# Fitting an antibody to a minor capsid protein

This site on the minor capsid protein poses a problem of mixed chemistry. A loop places aspartate and arginine beside tryptophan and proline, while nearby strands and a helix mingle positive charges with nonpolar surface. A binder must cover hydrophobic groups while replacing the water it strips from polar ones.

Target sequence: MAVFPDIRWPIYPIQESTPDISYKGQVENMTLITRKKTTKARRTYSVGYKLPTADYYKLRAFYDEVNCSGVFDWVHPETRETLNVRFADQLDFAANDYGVWMGTVKLQEV

Starting antibody Fv: VH: EVQLVESGGGLVQPGGSLRLSCAASGFSIYDDAIHWVRQAPGKGLEWVAYISTRNRYTSYADSVKGRFTISADTSKNTAYLQMNSLRAEDTAVYYCAREPRGYDVDLVNALDYWGQGTLVTVSS VL: DIQMTQSPSSLSASVGDRVTITCRASQSIDDELAWYQQKPGKAPKLLIYSASKLQSGVPSRFSGSRSGTDFTLTISSLQPEDFATYYCQQKDLSNIVTFGQGTKVEIK

The predicted pose of the binder on its target:
């Protein structure tokens, strides 16, 4: 099982999104009826990083290897849970100062 | 002040086991990575393993994979190297060393503080 | 894996000499190279990180530089306390650490 690269700690805030997994429908009296889908809710996370170039290169190399299809273990910075995730979006980082890269990593539970 | 103190070295027979300890003070081993580096008598430095407790990450040299296990007990601020299936070529002084990891730390990919070392001798 | 080749393996020098030690990486490691000094019976001491950045408390006669995959540690004027063995070290993108084989600096 691949593991998220060992780089510097993320910065706050950490965003978590829980999708609405209900079905919605309408019956004879115009009442909205909802029910829960049978599939598991897949939470997404947006995590900020401020990285020296060496750490950004580790993250970029890992992203190049797994892209958005590879699954890996990631330790949630707040809850300390090990989650099984994949990248949910492209990797967007900016070199704000020489030797310092800032951006966000977007992850989705598998 | 940052300090690292190794202990647990000694004489052991081939095939035996030994556990080394690295007691840290002046920083948290939860935050910073701990490395083990060994040096056989009259030889150069050879990296063995490291642990990053915050990131739940370990890395091992190929020469020790499957035989050695690095771990940490943050309540005691101590890292450990469990060495199994020891061989004569594992004879060395074993150092532990710190790699700082905070996001404001300028130092990257280097070992700024080292312990004094503990001698492990693997001999019949 | 990345190999680090140090040269020379040993050298003899006098107090006051300019000493140069080279470490070559088998592939690009950017500036991610550290230099250590080790005296007999002692633990290594960090001198230089990120190829050219001087660690706190290290005398300014020590300097590091990079040209491509060749890295150089220079001691501008050798002092008696500088007779030691010097190692380079890198950590690759997969978090594997490699040391060079060492360069022993001896009194002439």
């Amino acid at each position: 099982m691949a593991v998220f690269p060992d780089i510097r700690w993320p910065i706050y805030p950490i965003q978590e999104s829980t999708p609405d997994i209900s079905y919605k429908g309408q019956v004879e009296n115009m009442t909205l009826i909802t029910r829960k889908k049978t599939t598991k809710a897949r939470r997404t996370y947006s995590v900020g990083y401020k990285l020296p170039t060496a750490d950004y290169y580790k993250l970029r190399a890992f992203y190049d290897e797994v892209n958005c299809s590879g699954v890996f273990d990631w330790v949630h910075p707040e809850t300390r849970e090990t989650l099984n995730v994949r990248f949910a979006d492209q990797l967007d980082f900016a070199a704000n100062d020489y030797g310092v890269w800032m951006g966000t990593v977007k992850l989705q539970e598998v | 002040e940052v300090q690292l103190v190794e202990s647990g070295g000694g004489l052991v027979q081939p095939g035996g086991s030994l556990r080394l300890s690295c007691a840290a003070s002046g920083f948290s081993i939860y935050d910073d990575a701990i490395h083990w580096v060994r040096q056989a008598p009259g030889k150069g430095l050879e990296w063995v393993a490291y642990i990053s407790t915050r990131n739940r990450y370990t890395s091992y040299a190929d020469s020790v994979k499957g035989r050695f296990t690095i771990s940490a007990d943050t309540s005691k601020n101590t890292a450990y190297l469990q060495m199994n299936s020891l061989r004569a070529e594992d004879t060395a002084v074993y150092y532990c060393a710190r790699e700082p990891r905070g996001y404001d730390v300028d130092l990257v990919n280097a070992l700024d503080y080292w312990g004094q070392g503990t001698l492990v001798t693997v001999s019949s | 894996d990345i190999q680090m080749t140090q040269s020379p393996s040993s050298l003899s020098a006098s107090v006051g000499d300019r000493v140069t030690i080279t470490c070559r990486a088998s592939q690009s490691i950017d500036d991610e190279l550290a230099w250590y000094q080790q005296k007999p019976g002692k633990a290594p001491k960090l001198l230089i990180y990120s190829a050219s950045k001087l660690q706190s408390g290290v005398p300014s006669r020590f300097s590091g530089s990079r040209s491509g995959t060749d890295f150089t540690l220079t001691i501008s004027s050798l002092q008696p306390e500088d007779f030691a063995t010097y190692y380079c070290q890198q950590k690759d993108l997969s978090n594997i650490v490699t040391f060079g084989q060492g360069t022993k600096v001896e009194i002439k």

All structures and outcomes here are computed, so experiments might show different effects on binding. Antibody residues carry H: for the heavy chain or L: for the light chain, and target residues have no prefix. Numbering runs sequentially along each chain.

## The heavy chain around the target loop

Q: H:Y50, in CDR-H2, rests against D6 and hydrogen-bonds to it. How does H:Y50I compare with the starting design?

A: It ranks worse, and the tyrosine stays. Isoleucine only grazes D6. Being shorter and lacking a hydroxyl, it probably leaves the carboxylate less well satisfied.

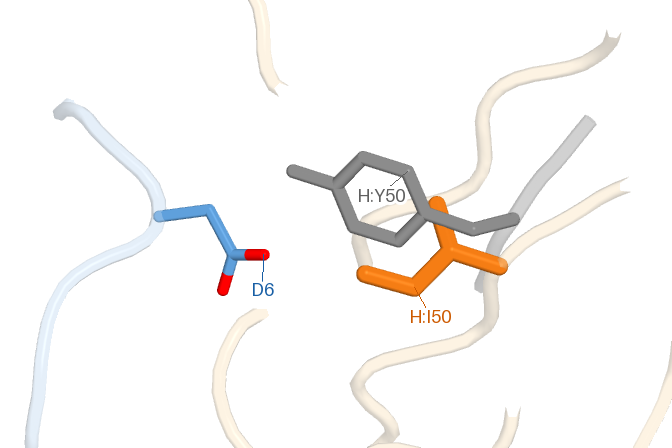
H:Y50I beside D6, with the old side chain in gray, the new one in orange and the target in blue. Dashes in these pictures mark polar contacts in a single prediction; the description keeps to bonds found in a majority of the models.

Q: H:Y30, in CDR-H1, hydrogen-bonds to R80. What does H:Y30M do?

A: The variant comes out ahead in the prediction and becomes the best design so far. Methionine gives up the hydrogen bond and just brushes W9. In CDR-H3, H:Y103 gains a hydrogen bond to the backbone of P10, while the backbone of H:V105 loses its bond to R8. A flexible side chain may let the loops settle differently, but the local contacts do not explain the gain.

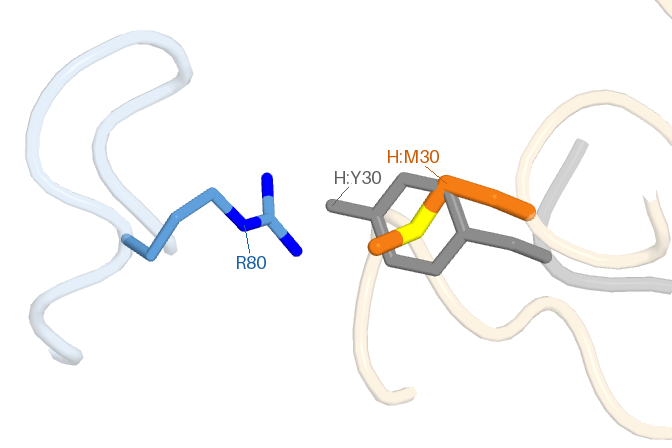
H:Y30M shown with target residue R80.

Q: With H:M30 in place, its neighbour H:D31 makes only slight contact with W9. Does lengthening it through H:D31E matter?

A: Predicted affinity is about unchanged, so the substitution is not kept. Glutamate lies more fully against W9, but any benefit may be offset by the cost of ordering a longer charged side chain.

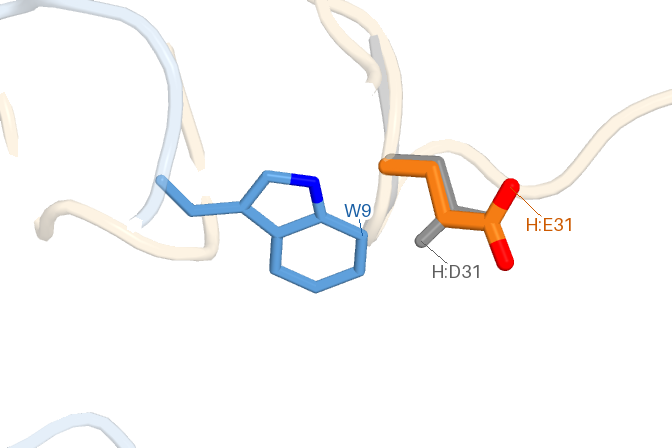
H:D31E next to target residue W9.

## Side chains of CDR-H2 and CDR-H3

Q: H:R56 lies against V75 and hydrogen-bonds to T82 and the backbone of R80, close to the positive charge of that same arginine. How does H:R56W fare?

A: It is inferior by the score and is dropped. Tryptophan finds no stable contact with the target. H:N55 now meets V75, but the hydrogen bonds from H:S52 to D6, H:N55 to the I7 backbone and H:N109 to K58 disappear. The arginine's bonds appear to position the surrounding interface, which would outweigh any repulsion from R80.

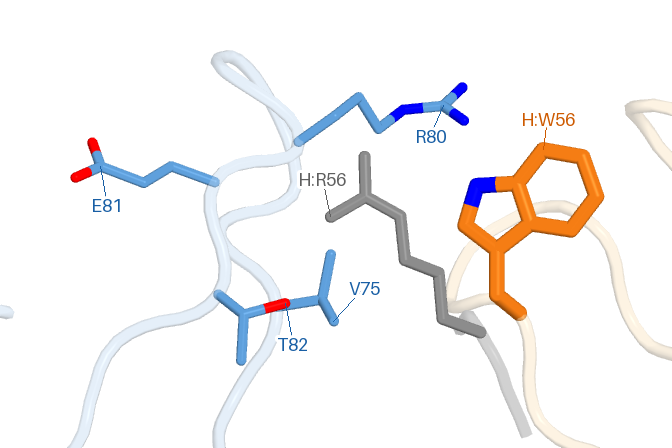
H:R56W with target residues V75, R80, E81 and T82.

Q: H:R101, in CDR-H3, forms a salt bridge with D6, touches W9 and sits near the like charge of R8. What follows from H:R101I?

A: Predicted affinity falls sharply, and arginine is retained. Isoleucine still contacts W9, and its backbone and that of H:P100 hydrogen-bond to R8. However, the salt bridge is gone, as is the bond from the H:R54 backbone to R80. The likeliest reason for the fall is that D6, enclosed by the antibody, needs a countercharge.

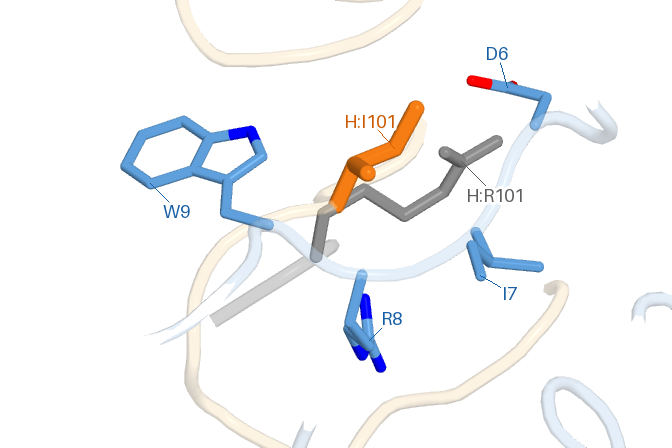
H:R101I beside target residues D6, I7, R8 and W9.

Q: H:Y57 lies against V3 and D6. What happens when H:Y57L exchanges its ring for a branched aliphatic group?

A: The variant ranks far worse and is set aside. The prediction cannot place the antibody reliably, so there are no new contacts to interpret. A broad, flat ring may cover this stretch of the target in a way that leucine cannot.

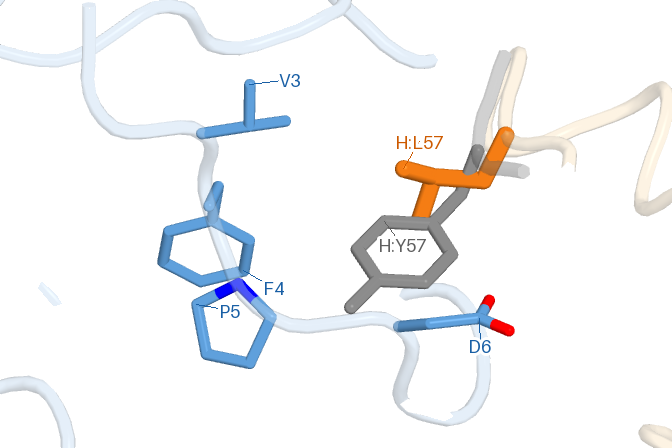
H:Y57L with target residues V3, F4, P5 and D6.

Q: H:N55 hydrogen-bonds to D6 and the backbone of I7, and also touches W9. What is the effect of H:N55D, which keeps nearly the same shape?

A: It comes out far behind in the prediction, so asparagine remains. The binding geometry becomes uncertain, but chemistry suggests a cause. An amide can donate hydrogen bonds, whereas a carboxylate cannot, and the substitution would also put a negative charge beside D6.

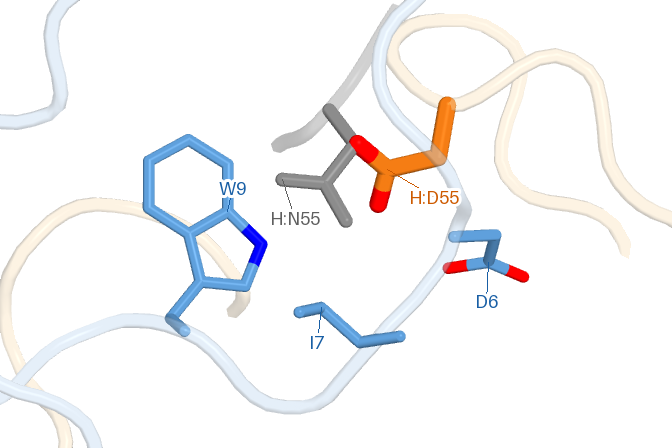
H:N55D near target residues D6, I7 and W9.

Q: H:V105, in CDR-H3, rests on P52 and V100. How does the much larger side chain of H:V105W perform?

A: It is roughly level with the best design so far and is not adopted. Tryptophan spreads across R8, K50, L51 and P52. There seems to be room for it, although partly shielding charged residues from water may cancel what the added contact provides.

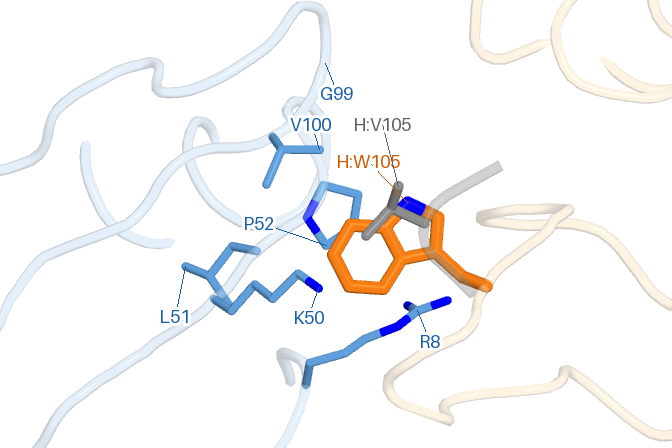
H:V105W among target residues R8, K50, L51, P52, G99 and V100.

## CDR-L3 and the target helix

Q: H:P100 lightly touches R8, and L:L93 sits against Y57 and K58 on the target helix. What results from combining H:P100S with L:L93W?

A: The pair is far inferior by the score, and neither substitution is kept. No dependable bound arrangement emerges. Removing proline could loosen CDR-H3, and tryptophan could crowd the helix, but this variant cannot separate the two effects.

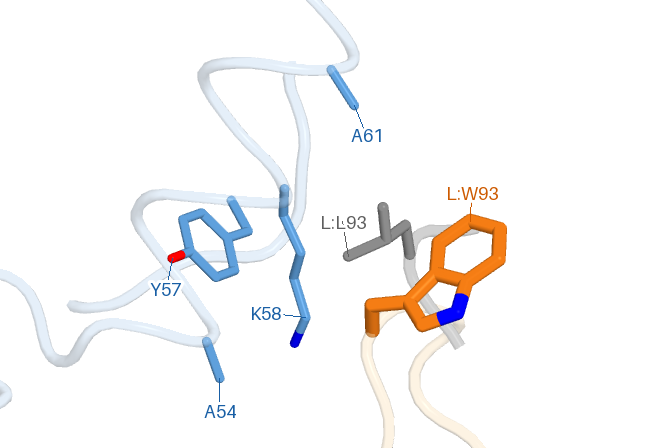
L:L93W with target residues A54, Y57, K58 and A61.

Q: L:D92 has only marginal contact with K58. How does the design respond to L:D92L?

A: Predicted affinity falls a long way, and the variant is discarded. The complex is no longer modelled with confidence. So faint an original contact hardly explains this, though a bulkier, hydrophobic side chain might disturb the shape of CDR-L3.

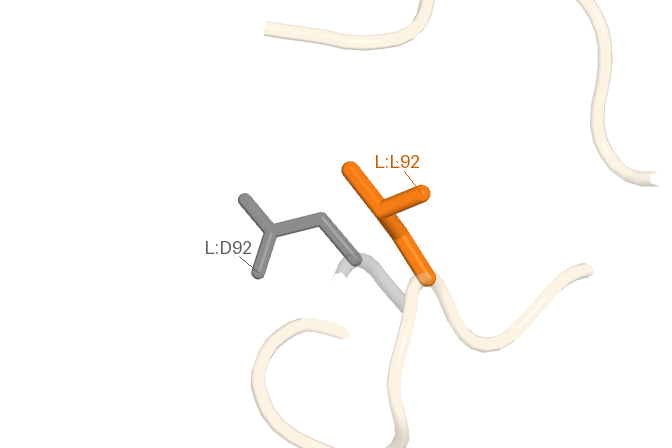
L:D92L, with no target residue near enough to be drawn.

## Across the heavy- and light-chain contacts

Q: H:D31 skims W9, while H:R54 lies against W9 and bonds to R80 through its own backbone. H:V105 contacts P52 and V100, and L:D92 grazes K58. What do H:D31E, H:R54L, H:V105S and L:D92G do together?

A: The variant ranks better, and all four substitutions pass into the best design so far. H:L54 preserves the W9 contact and the backbone bond, and the backbone of H:S105 bonds to R8. H:E31 and L:G92 remain peripheral. H:M30 now nestles against W9 and R80, and the H:T53 backbone gains a bond to R80. H:R101 is no longer close to the charge of R8, H:Y50 loses its packing against D6, and H:Y103 loses its bond to P10.

Leucine plausibly covers W9 without bringing positive charge near R80, but no single substitution can take the credit. Since glycine is tolerated here, the trouble with L:D92L is more likely bulk or hydrophobicity than the missing acid.

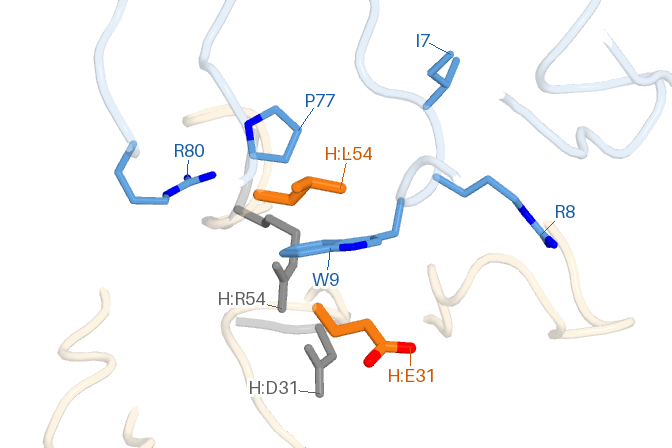
H:R54L and H:D31E with target residues I7, R8, W9, P77 and R80.

Q: H:M30 now contacts W9 and R80, and the H:L107 backbone bonds to R8. L:D30 and L:G92 just reach Y57 and K58, respectively. How does the aromatic set H:M30Y, H:L107W, L:D30F and L:G92Y fare?

A: It ranks far worse, and none of the four is carried forward. The antibody has no trustworthy placement on the target. Several enlarged side chains may overcrowd the loops. L:G92Y would fit an intolerance of bulk at that position, but the cause is not isolated.

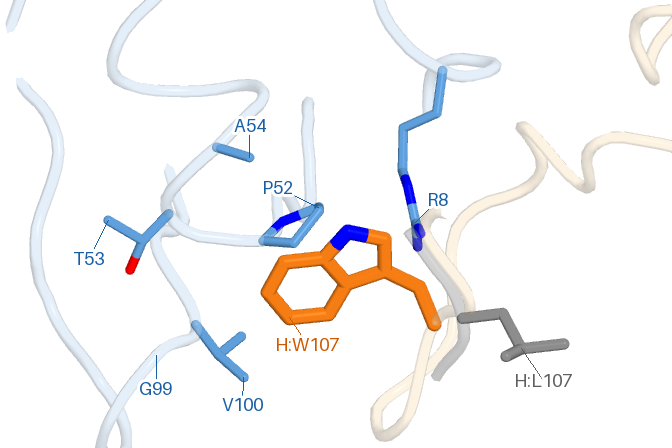
H:L107W laid onto the earlier design's pose, with target residues R8, P52, T53, A54, G99 and V100.

Q: H:A110 makes no lasting contact with the target, and L:E32, in CDR-L1, rests on A54. What comes of H:A110V together with L:E32W?

A: Predicted affinity rises, making this the best design so far. L:W32 covers both A54 and Y57, and L:L93 gains contact with A54, while H:V110 still has no steady target partner. An indole probably suits this nonpolar patch better than a carboxylate does, although an indirect contribution from valine cannot be excluded.

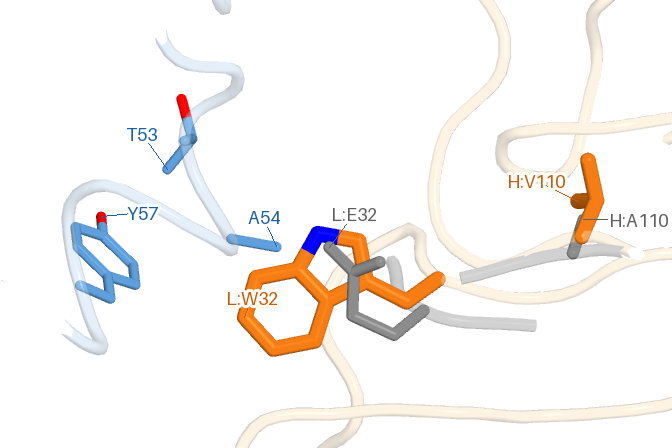
L:E32W and H:A110V with target residues T53, A54 and Y57.

Q: H:Y103 leans on I11, and L:N95 hydrogen-bonds to K58. Where does a variant with H:Y103I and L:N95M rank?

A: It comes out far behind in the prediction and is not kept. Isoleucine maintains contact with I11, but methionine loses hold of K58, and L:L93 leaves A54. H:N55 bonds to the P5 backbone in place of D6, and the backbone bond between H:R101 and W9 breaks. The lost hydrogen bonds probably matter, though either substitution could be responsible for the fall.

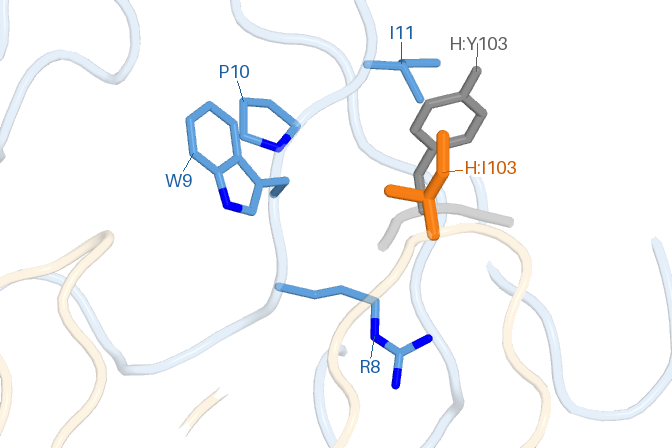
H:Y103I beside target residues R8, W9, P10 and I11.

## The whole interface

The best design overall carries H:Y30M, H:D31E, H:R54L, H:V105S, H:A110V, L:E32W and L:D92G. It ranks far better than the start, and its interface is predicted with confidence.

Its sequence: VH: EVQLVESGGGLVQPGGSLRLSCAASGFSIMEDAIHWVRQAPGKGLEWVAYISTLNRYTSYADSVKGRFTISADTSKNTAYLQMNSLRAEDTAVYYCAREPRGYDSDLVNVLDYWGQGTLVTVSS VL: DIQMTQSPSSLSASVGDRVTITCRASQSIDDWLAWYQQKPGKAPKLLIYSASKLQSGVPSRFSGSRSGTDFTLTISSLQPEDFATYYCQQKGLSNIVTFGQGTKVEIK

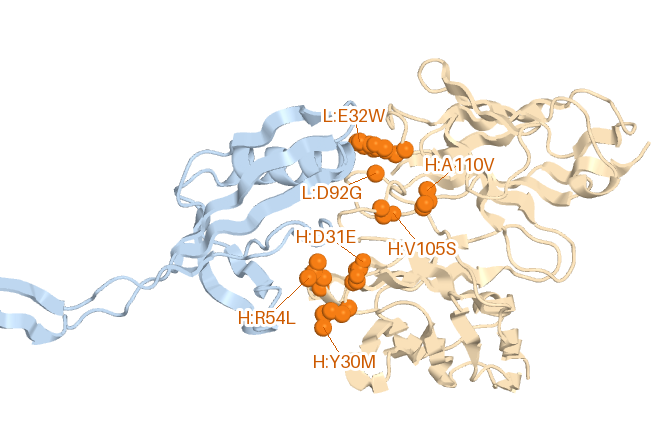
The final complex, with the target in pale blue, the antibody in pale orange and side chains that differ from the start as orange spheres.

The predictions favor a polar pocket around D6, with a positive charge at H:R101, hydrogen-bond donors at H:Y50, H:S52 and H:N55, and an aromatic ring at H:Y57. They also favor keeping H:R56 against V75, R80 and T82. In the final model, the CDR-H3 backbone holds R8, H:D104 pairs with K50, and L:N95 bonds to K58.

Around these polar contacts, the favored design places H:M30 and H:L54 on W9, and L:W32 and L:L93 on A54 and Y57. Support for H:L54 and L:W32 comes only from combined substitutions. The predictions argue against stripping D6 of its polar partners, placing an acid beside it, or putting a bulky hydrophobic residue in place of L:G92, and they give no reward for the added contact of a tryptophan at heavy-chain position 105.